# Substitutions in a nanobody designed against BDNF

The target is the neurotrophic factor BDNF precursor form from Xiphophorus maculatus.

Target sequence used: HSDPSRRGELSVCDSISQWVTAVDKKTAIDMSGQTVTVMEKVPVPNGQLKQYFYETKCNPMGYTKDGCRGIDKRHYTSQCRTTQSYVRALTMDSKKKIGWRFIRIDTSCVCTLTIKRGR

Starting nanobody (both chains are numbered sequentially, with no antibody scheme): QVQLQESGGGLVQAGGSLRLSCTTSGFTYRYYQLSWFRQAPGEEREFVGAILSGDDFIDYADSVKGRFTISRDNAKNTFYLQMNSLKTEDTAVYYCAKRPFTYRGPVSDDDDYWGQGTQVTVSS

A model of the two together, with the target as the first chain:
């Protein structure tokens, strides 16, 4: 019982969330579409901090890998899709220039529907 | 006015060592990258290595790993490039550069500050 206050509710899409670091996410795509290297640590006044990102994606091993829960299959086909958002991260470009850039990370798993054509 | 000045270049025999210095004045940014580059005649400028203002990230070109080390003396606003086991292929003009970075600005190649360069010549 992971959430008794939400008993009787089911997620429409199964997802996985985890903290990742530069060891796990060595490269990323920035707002310009360019591949950048994610820096492991950020300098701060009294030392350094590791960079962490909280990613959420559709669970490829979940029960919704082939479609969303609770959909009227007579009228819709459905698909769970991972979506991305931008976060600011300290990165290095291909010219070895370090700077803060917005990078894409996986942030949600959402259901998309396509209306079926009936006869 | 920001000024970077390299020094310590000269003539050295292959297998020898040399230490370059990069001294800065007028640079007020709290967070920056310090890089060393080199350029041989007729070639494009080549990355040698870099360090962040906090001393924690160090990256080196594969051709110099294990032989070159970047260090700093904060009291003197000076960075060093210690070059050991020098090869004739290391002959070049060596440049230091500082690149400030900000949390909220666009990243721009025009933000780099460069020194004038110092010649290193490695004889066989």
């Amino acid at each position: 019982h992971s959430d008794p206050s939400r008993r009787g509710e089911l997620s429409v899409c199964d997802s996985i969330s985890q903290w990742v670091t530069a060891v796990d996410k060595k490269t990323a795509i920035d707002m310009s579409g360019q591949t950048v290297t994610v820096m492991e640590k950020v300098p701060v006044p009294n030392g350094q901090l590791k960079q962490y990102f909280y990613e959420t994606k559709c669970n490829p091993m979940g029960y919704t890998k082939d479609g969303c829960r609770g959909i009227d299959k007579r009228h819709y086909t459905s698909q769970c899709r991972t979506t991305q958002s931008y976060v600011r991260a300290l990165t290095m470009d291909s010219k070895k220039k370090i700077g803060w850039r917005f990078i894409r990370i996986d942030t949600s798993c959402v259901c998309t529907l396509t209306i079926k054509r009936g006869r | 006015q920001v000024q970077l000045q390299e020094s310590g270049g000269g003539l050295v025999q292959a297998g020898g060592s040399l230490r370059l210095s990069c001294t800065t004045s007028g640079f007020t940014y709290r967070y920056y990258q310090l890089s060393w580059f080199r350029q041989a005649p007729g070639e494009e400028r080549e990355f040698v290595g870099a360090i962040l203002s906090g001393d924690d990230f160090i990256d080196y070109a594969d051709s110099v790993k294990g032989r070159f080390t970047i260090s700093r003396d904060n009291a003197k606003n000076t960075f060093y490039l210690q070059m050991n086991s020098l090869k004739t292929e290391d002959t070049a003009v060596y440049y230091c550069a500082k690149r400030p970075f900000t949390y909220r600005g666009p990243v721009s190649d025009d933000d780099d500050y460069w020194g004038q360069g110092t010649q290193v010549t490695v004889s066989s």

All structures and effects on binding described here come from computed models of the complex, not from measurements.

## CDR1 and CDR3 along the target's Lys96 to Trp100 strand

The starting nanobody is the first template, the design on which a candidate is built and against which it is compared. The first candidate carries Gln33Tyr in CDR1, replacing a glutamine that hydrogen-bonds to the backbone of target Lys96 and Ile98 and rests against Ile98. Predicted affinity is lower. The complex cannot be modelled reliably, but a tyrosine ring probably cannot reproduce the amide's hydrogen bonds.

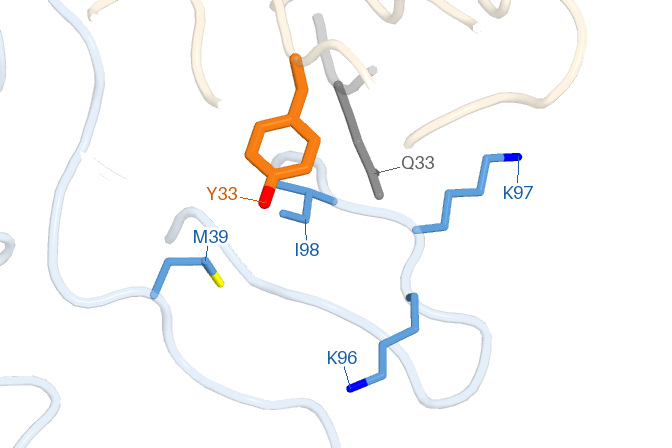
Gln33Tyr, with the old side chain in gray, the new one in orange, and target Met39, Lys96, Lys97 and Ile98 in blue. Only one of the repeated predictions is pictured each time, with dashes for its possible hydrogen bonds; the description keeps to bonds found in a majority of the models.

The next candidate combines Asp56Val, Arg99Lys and Phe101Asn. In the template, Asp56 touches target Gln48, Arg99 lies against the like-charged target Lys97 while hydrogen-bonding to the Ile98 backbone, and Phe101 covers target Leu90, Ile98 and Trp100. The result is a predicted loss. No dependable binding geometry emerges. Asparagine seems a poor match for a hydrophobic patch, although its share of the loss is unknown.

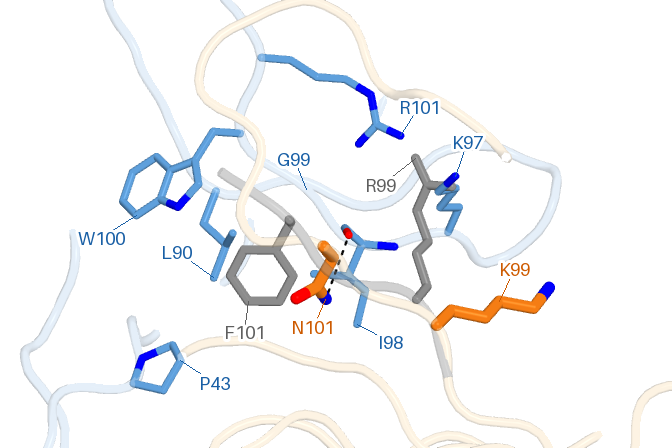
Phe101Asn and Arg99Lys near target Leu90, Lys97, Ile98 and Trp100.

Gln33Val, Thr102Tyr and Val107Tyr come together. They replace the backbone-binding glutamine, a threonine that grazes target Trp100, and a valine resting on target Gly99. The modelled interaction gets much weaker. With the nanobody's placement uncertain, lost hydrogen bonds and crowding by the new rings are both possible causes.

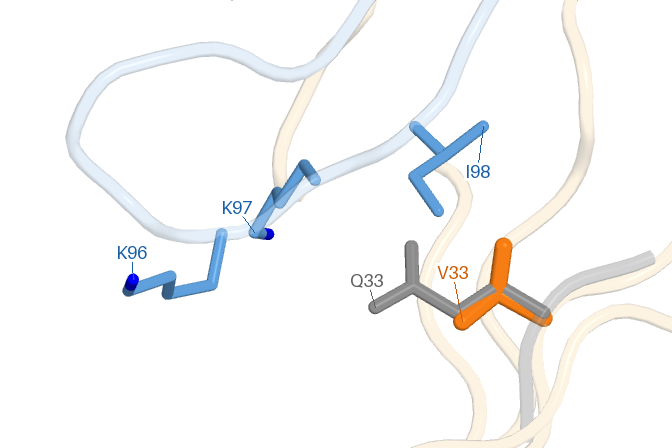
Gln33Val, overlaid on the template's pose, with target Lys96, Lys97 and Ile98.

Arg99Lys alone keeps the positive charge beside target Lys97 but shortens the residue that bonds to the target's Ile98 backbone. This brings a large predicted loss. The new contacts are unresolved, but charge alone evidently does not account for arginine's role; its reach or flat guanidinium group may matter.

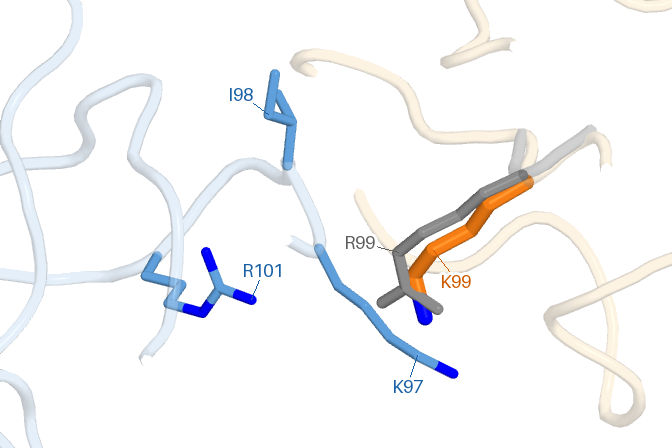
Arg99Lys, overlaid on the template's pose, with target Lys97, Ile98 and Arg101.

Another candidate joins Arg99Lys to Arg104Ile and Asp112Ser. Binder Arg104 only brushes target Arg88, whereas binder Asp112 forms a salt bridge with target Lys97. The set is predicted to diminish binding, and it yields no trustworthy pose. Since Arg99Lys alone does more harm, this result cannot tell us what the salt bridge is worth.

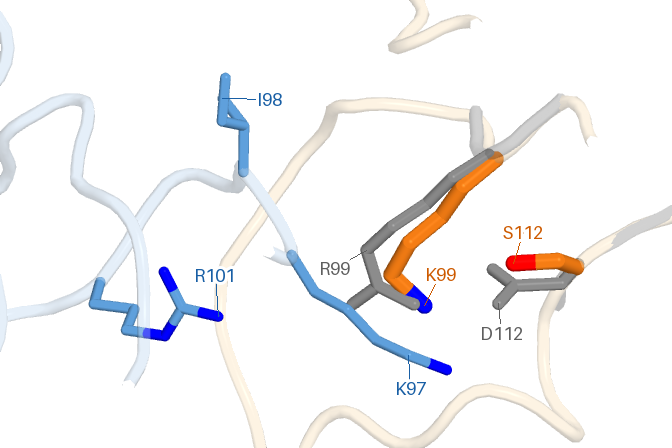
Arg99Lys and Asp112Ser, overlaid on the template's pose, with target Lys97, Ile98 and Arg101.

Phe101Trp enlarges the CDR3 ring that sits on target Leu90, Ile98 and Trp100. Predicted affinity is about the same, and the template keeps phenylalanine. The tryptophan touches target Pro43 and Leu90, and binder Arg104 gains a backbone hydrogen bond to target Arg88. Meanwhile, binder Arg30 leaves target Pro45, binder Tyr103 leaves target Trp100, and binder Asp109 loses its salt bridge to target Lys97. These changes appear to cancel.

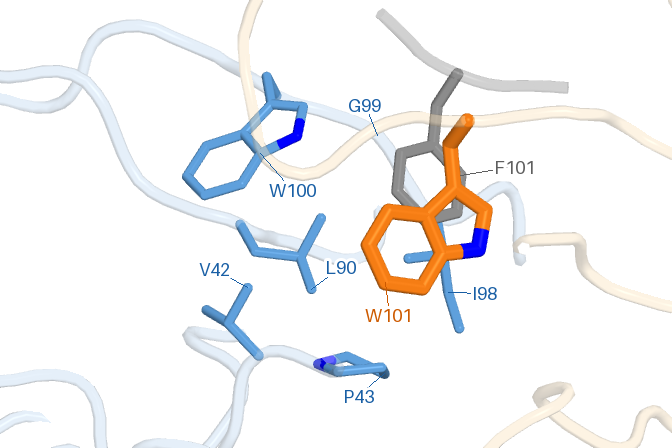
Phe101Trp among target Pro43, Leu90, Ile98 and Trp100.

## Around target Lys96, Lys97 and Ile98

Asp56Gln, Asp59Tyr and Asp109Trp each remove a negative charge. These binder aspartates respectively touch target Gln48, pair with target Lys96 and pair with target Lys97. The modelled interaction gets weaker. No clear arrangement is predicted, but giving up salt bridges to a lysine-rich strand is a plausible cost, as is the added bulk.

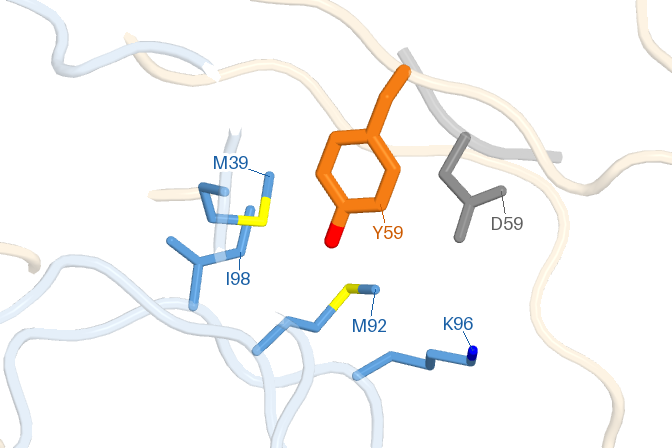
Asp59Tyr with target Met39, Met92, Lys96 and Ile98.

Arg99Glu reverses the charge of the arginine that lies beside target Lys97 and bonds to the Ile98 backbone. A predicted loss follows. The model cannot place this candidate with confidence, so there is no evidence of a new salt bridge. Like lysine, glutamate may lack the shape this position needs.

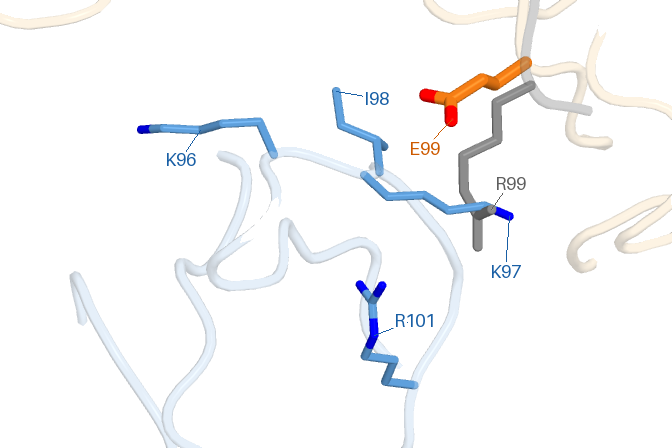
Arg99Glu with target Lys96, Lys97, Ile98 and Arg101.

In CDR2, Leu52Asp replaces a leucine that leans on target Ile98. Predicted affinity is far lower. The resulting contacts are uncertain, but a carboxylate against isoleucine would probably lose both hydrophobic contact and some of its surrounding water.

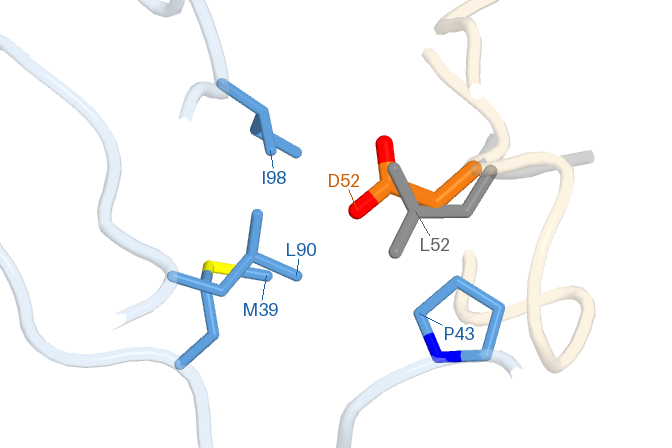
Leu52Asp, overlaid on the template's pose, with target Met39, Pro43, Leu90 and Ile98.

## CDR1 position 33 and the target backbone

Gln33Ile puts a branched hydrocarbon where glutamine touches target Ile98 and bonds to the strand's backbone. It is predicted to diminish binding. Although the pose is unsettled, the result suggests that hydrophobic contact cannot replace those hydrogen bonds.

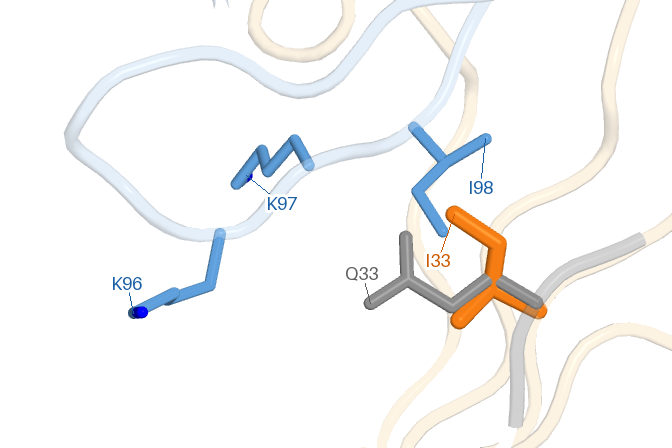
Gln33Ile, overlaid on the template's pose, with target Lys96, Lys97 and Ile98.

With Gln33Phe, an aromatic ring replaces the amide that engages target Lys96 and Ile98. The predicted loss is large. No reliable complex is available to inspect, but the ring is bulkier and offers the backbone no polar partner.

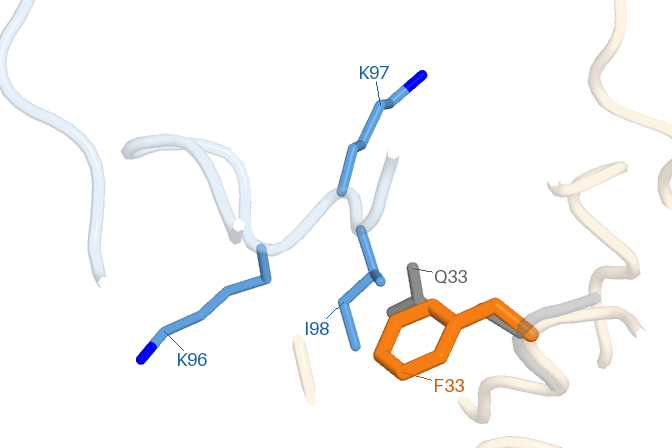
Gln33Phe, overlaid on the template's pose, with target Lys96, Lys97 and Ile98.

Gln33Trp exchanges the same backbone-binding amide for an indole. Here the modelled interaction gets weaker, and the docking is again uncertain. Tryptophan can donate a hydrogen bond, but its large, rigid ring probably cannot match the geometry of glutamine, which can both donate and accept.

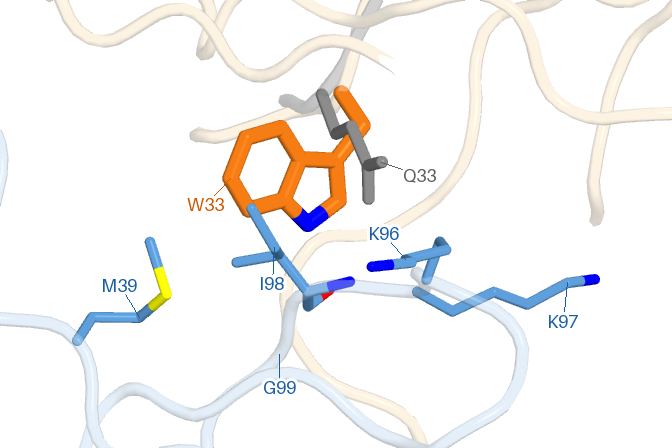
Gln33Trp, overlaid on the template's pose, with target Met39 and Lys96 through Gly99.

## The surface between target Met39, Leu90 and Ile98

Tyr31Phe, Phe57Tyr and Arg99Phe are made together, still on the starting template. Binder Tyr31 touches target Pro43 and Val44, binder Phe57 touches target Met39 and Ile98, and binder Arg99 meets target Lys97 and the Ile98 backbone. The combination gives a predicted gain and becomes the template.

The nanobody shifts. Its Tyr57 spreads across target Met39, Lys41, Val42, Pro43, Gln48 and Leu90 and hydrogen-bonds to the Lys41 backbone. Its Phe99 lies against target Lys97, while its Phe31 has no consistent partner. Binder Phe37, Phe47 and Asp59 gain contacts with target Lys96, Met92 and Met39, respectively. Binder Asp59 loses its salt bridge, and binder Arg30 and Asp56 no longer rest on target Pro45 and Gln48. The tyrosine's wider contact and relief of charge repulsion at position 99 may both help, but neither is tested alone.

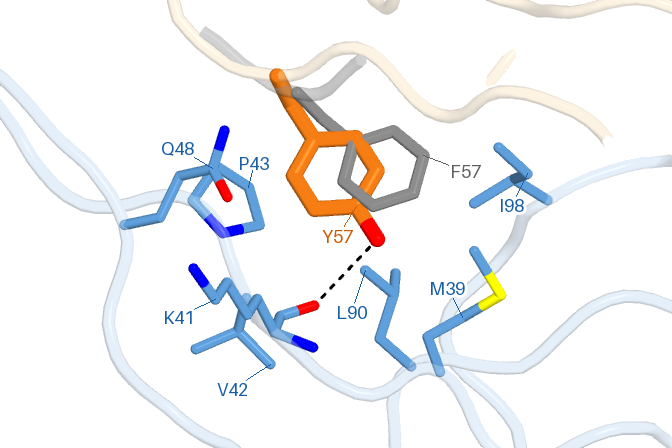
Phe57Tyr, with the previous binder overlaid on the new pose, near target Met39, Lys41, Pro43, Gln48 and Leu90.

Gln33Phe is now made on this template, where glutamine still bonds to the backbone of target Lys96 and Ile98. Predicted affinity is much lower. The candidate has no well-defined pose, suggesting that the need for the amide survives the shift.

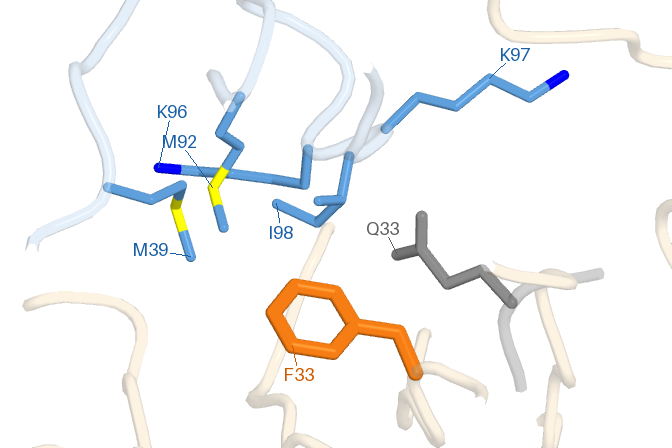
Gln33Phe with target Met39, Met92, Lys96, Lys97 and Ile98.

Phe101Ile trims the side chain that covers target Leu90, Ile98, Gly99 and Trp100. The modelled interaction gets stronger, and the substitution is carried forward. The isoleucine touches only target Ile98, but the nanobody moves again, bringing its Phe31 onto target Pro43, Val44 and Pro45. Binder Phe37 and Phe47 give up their recently gained contacts, and binder Tyr57 loses its hydrogen bond. A smaller hydrophobic residue may let CDR1 settle more closely, so the benefit could lie away from the substitution itself.

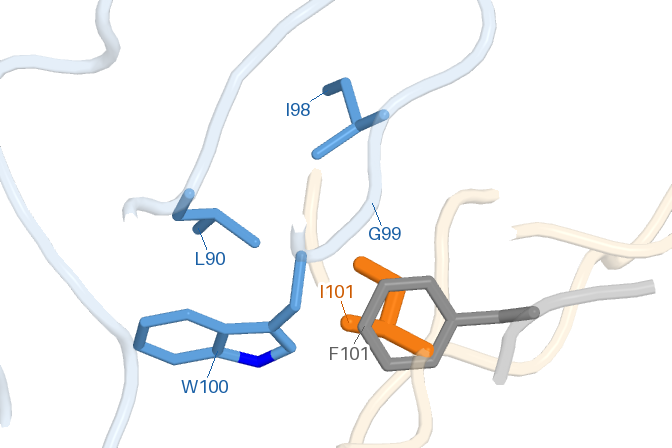
Phe101Ile with target Leu90, Ile98, Gly99 and Trp100.

## CDR2 beside target Lys41, Pro43 and Gln48

Asp55Thr changes a CDR2 residue that touches target Gln48. It is predicted to boost binding and joins the template. Threonine keeps that contact and adds target Lys41 and Pro43, while binder Leu52 also reaches Pro43. A neutral side chain with a methyl group probably suits the proline ring and lysine's hydrocarbon stem better than a carboxylate does.

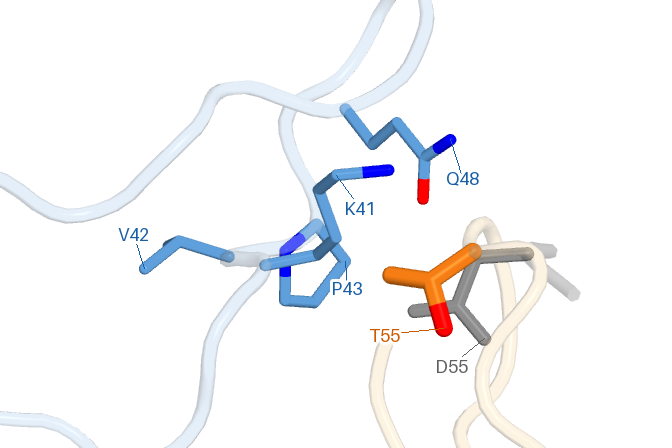
Asp55Thr with target Lys41, Val42, Pro43 and Gln48.

Leu52Lys, Asp56Glu and Tyr103Trp form the next candidate. In the template, Leu52 touches target Pro43 and Ile98, and Asp56 now forms a salt bridge with target Lys41 and hydrogen bonds with Gln48. Binder Tyr103 rests on target Arg88 and Trp100, with its backbone bonded to Arg88. The outcome is a large predicted loss.

Binder Lys52 still touches target Ile98 and bonds to the Lys41 backbone, but leaves Pro43. Binder Glu56 finds no stable partner, and binder Thr55 loses target Lys41. Binder Trp103 keeps the backbone bond and target Trp100 but no longer lies against Arg88. Disruption of the CDR2 polar network is a likely contributor, though the substitutions cannot be separated.

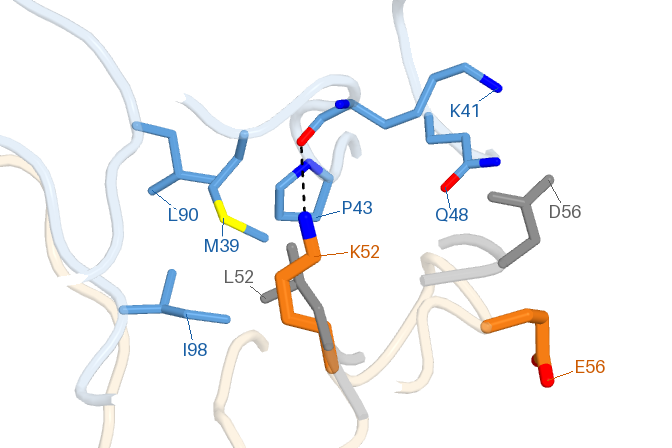
Leu52Lys and Asp56Glu with target Lys41, Pro43, Gln48 and Ile98.

## The whole interface

The best design in the series carries Tyr31Phe, Asp55Thr, Phe57Tyr, Arg99Phe and Phe101Ile. Its predicted affinity is far higher than the starting nanobody's, and its interface is modelled with moderate confidence.

Its sequence is: QVQLQESGGGLVQAGGSLRLSCTTSGFTYRFYQLSWFRQAPGEEREFVGAILSGTDYIDYADSVKGRFTISRDNAKNTFYLQMNSLKTEDTAVYYCAKFPITYRGPVSDDDDYWGQGTQVTVSS

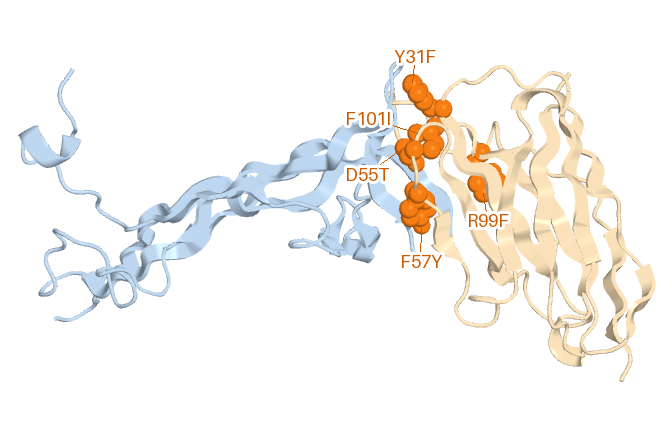
The final complex, with the target in pale blue, the binder in pale orange, and side chains that differ from the start as orange spheres.

The predictions favor a binder that meets the target's Lys96 to Ile98 backbone with glutamine at position 33 and surrounds target Ile98 with the hydrophobic surfaces of binder Leu52, Tyr57 and Ile101. Around target Pro43, they favor an aromatic ring at binder position 31 and a small, neutral threonine at 55. Binder Tyr103 covers target Arg88 and Trp100, and binder Val107 sits over target Gly99.

Aspartates answer the target's positive charges: binder Asp56 pairs with target Lys41, binder Asp59 with target Lys96, and binder Asp109 and Asp112 with target Lys97. Phenylalanine at binder position 99 is supported only as part of a combination and has no steady contact in the final model. The predictions argue against aromatic or branched hydrophobic residues at 33, charge at 52, lysine or glutamate at 99, and stripping away the interface aspartates together.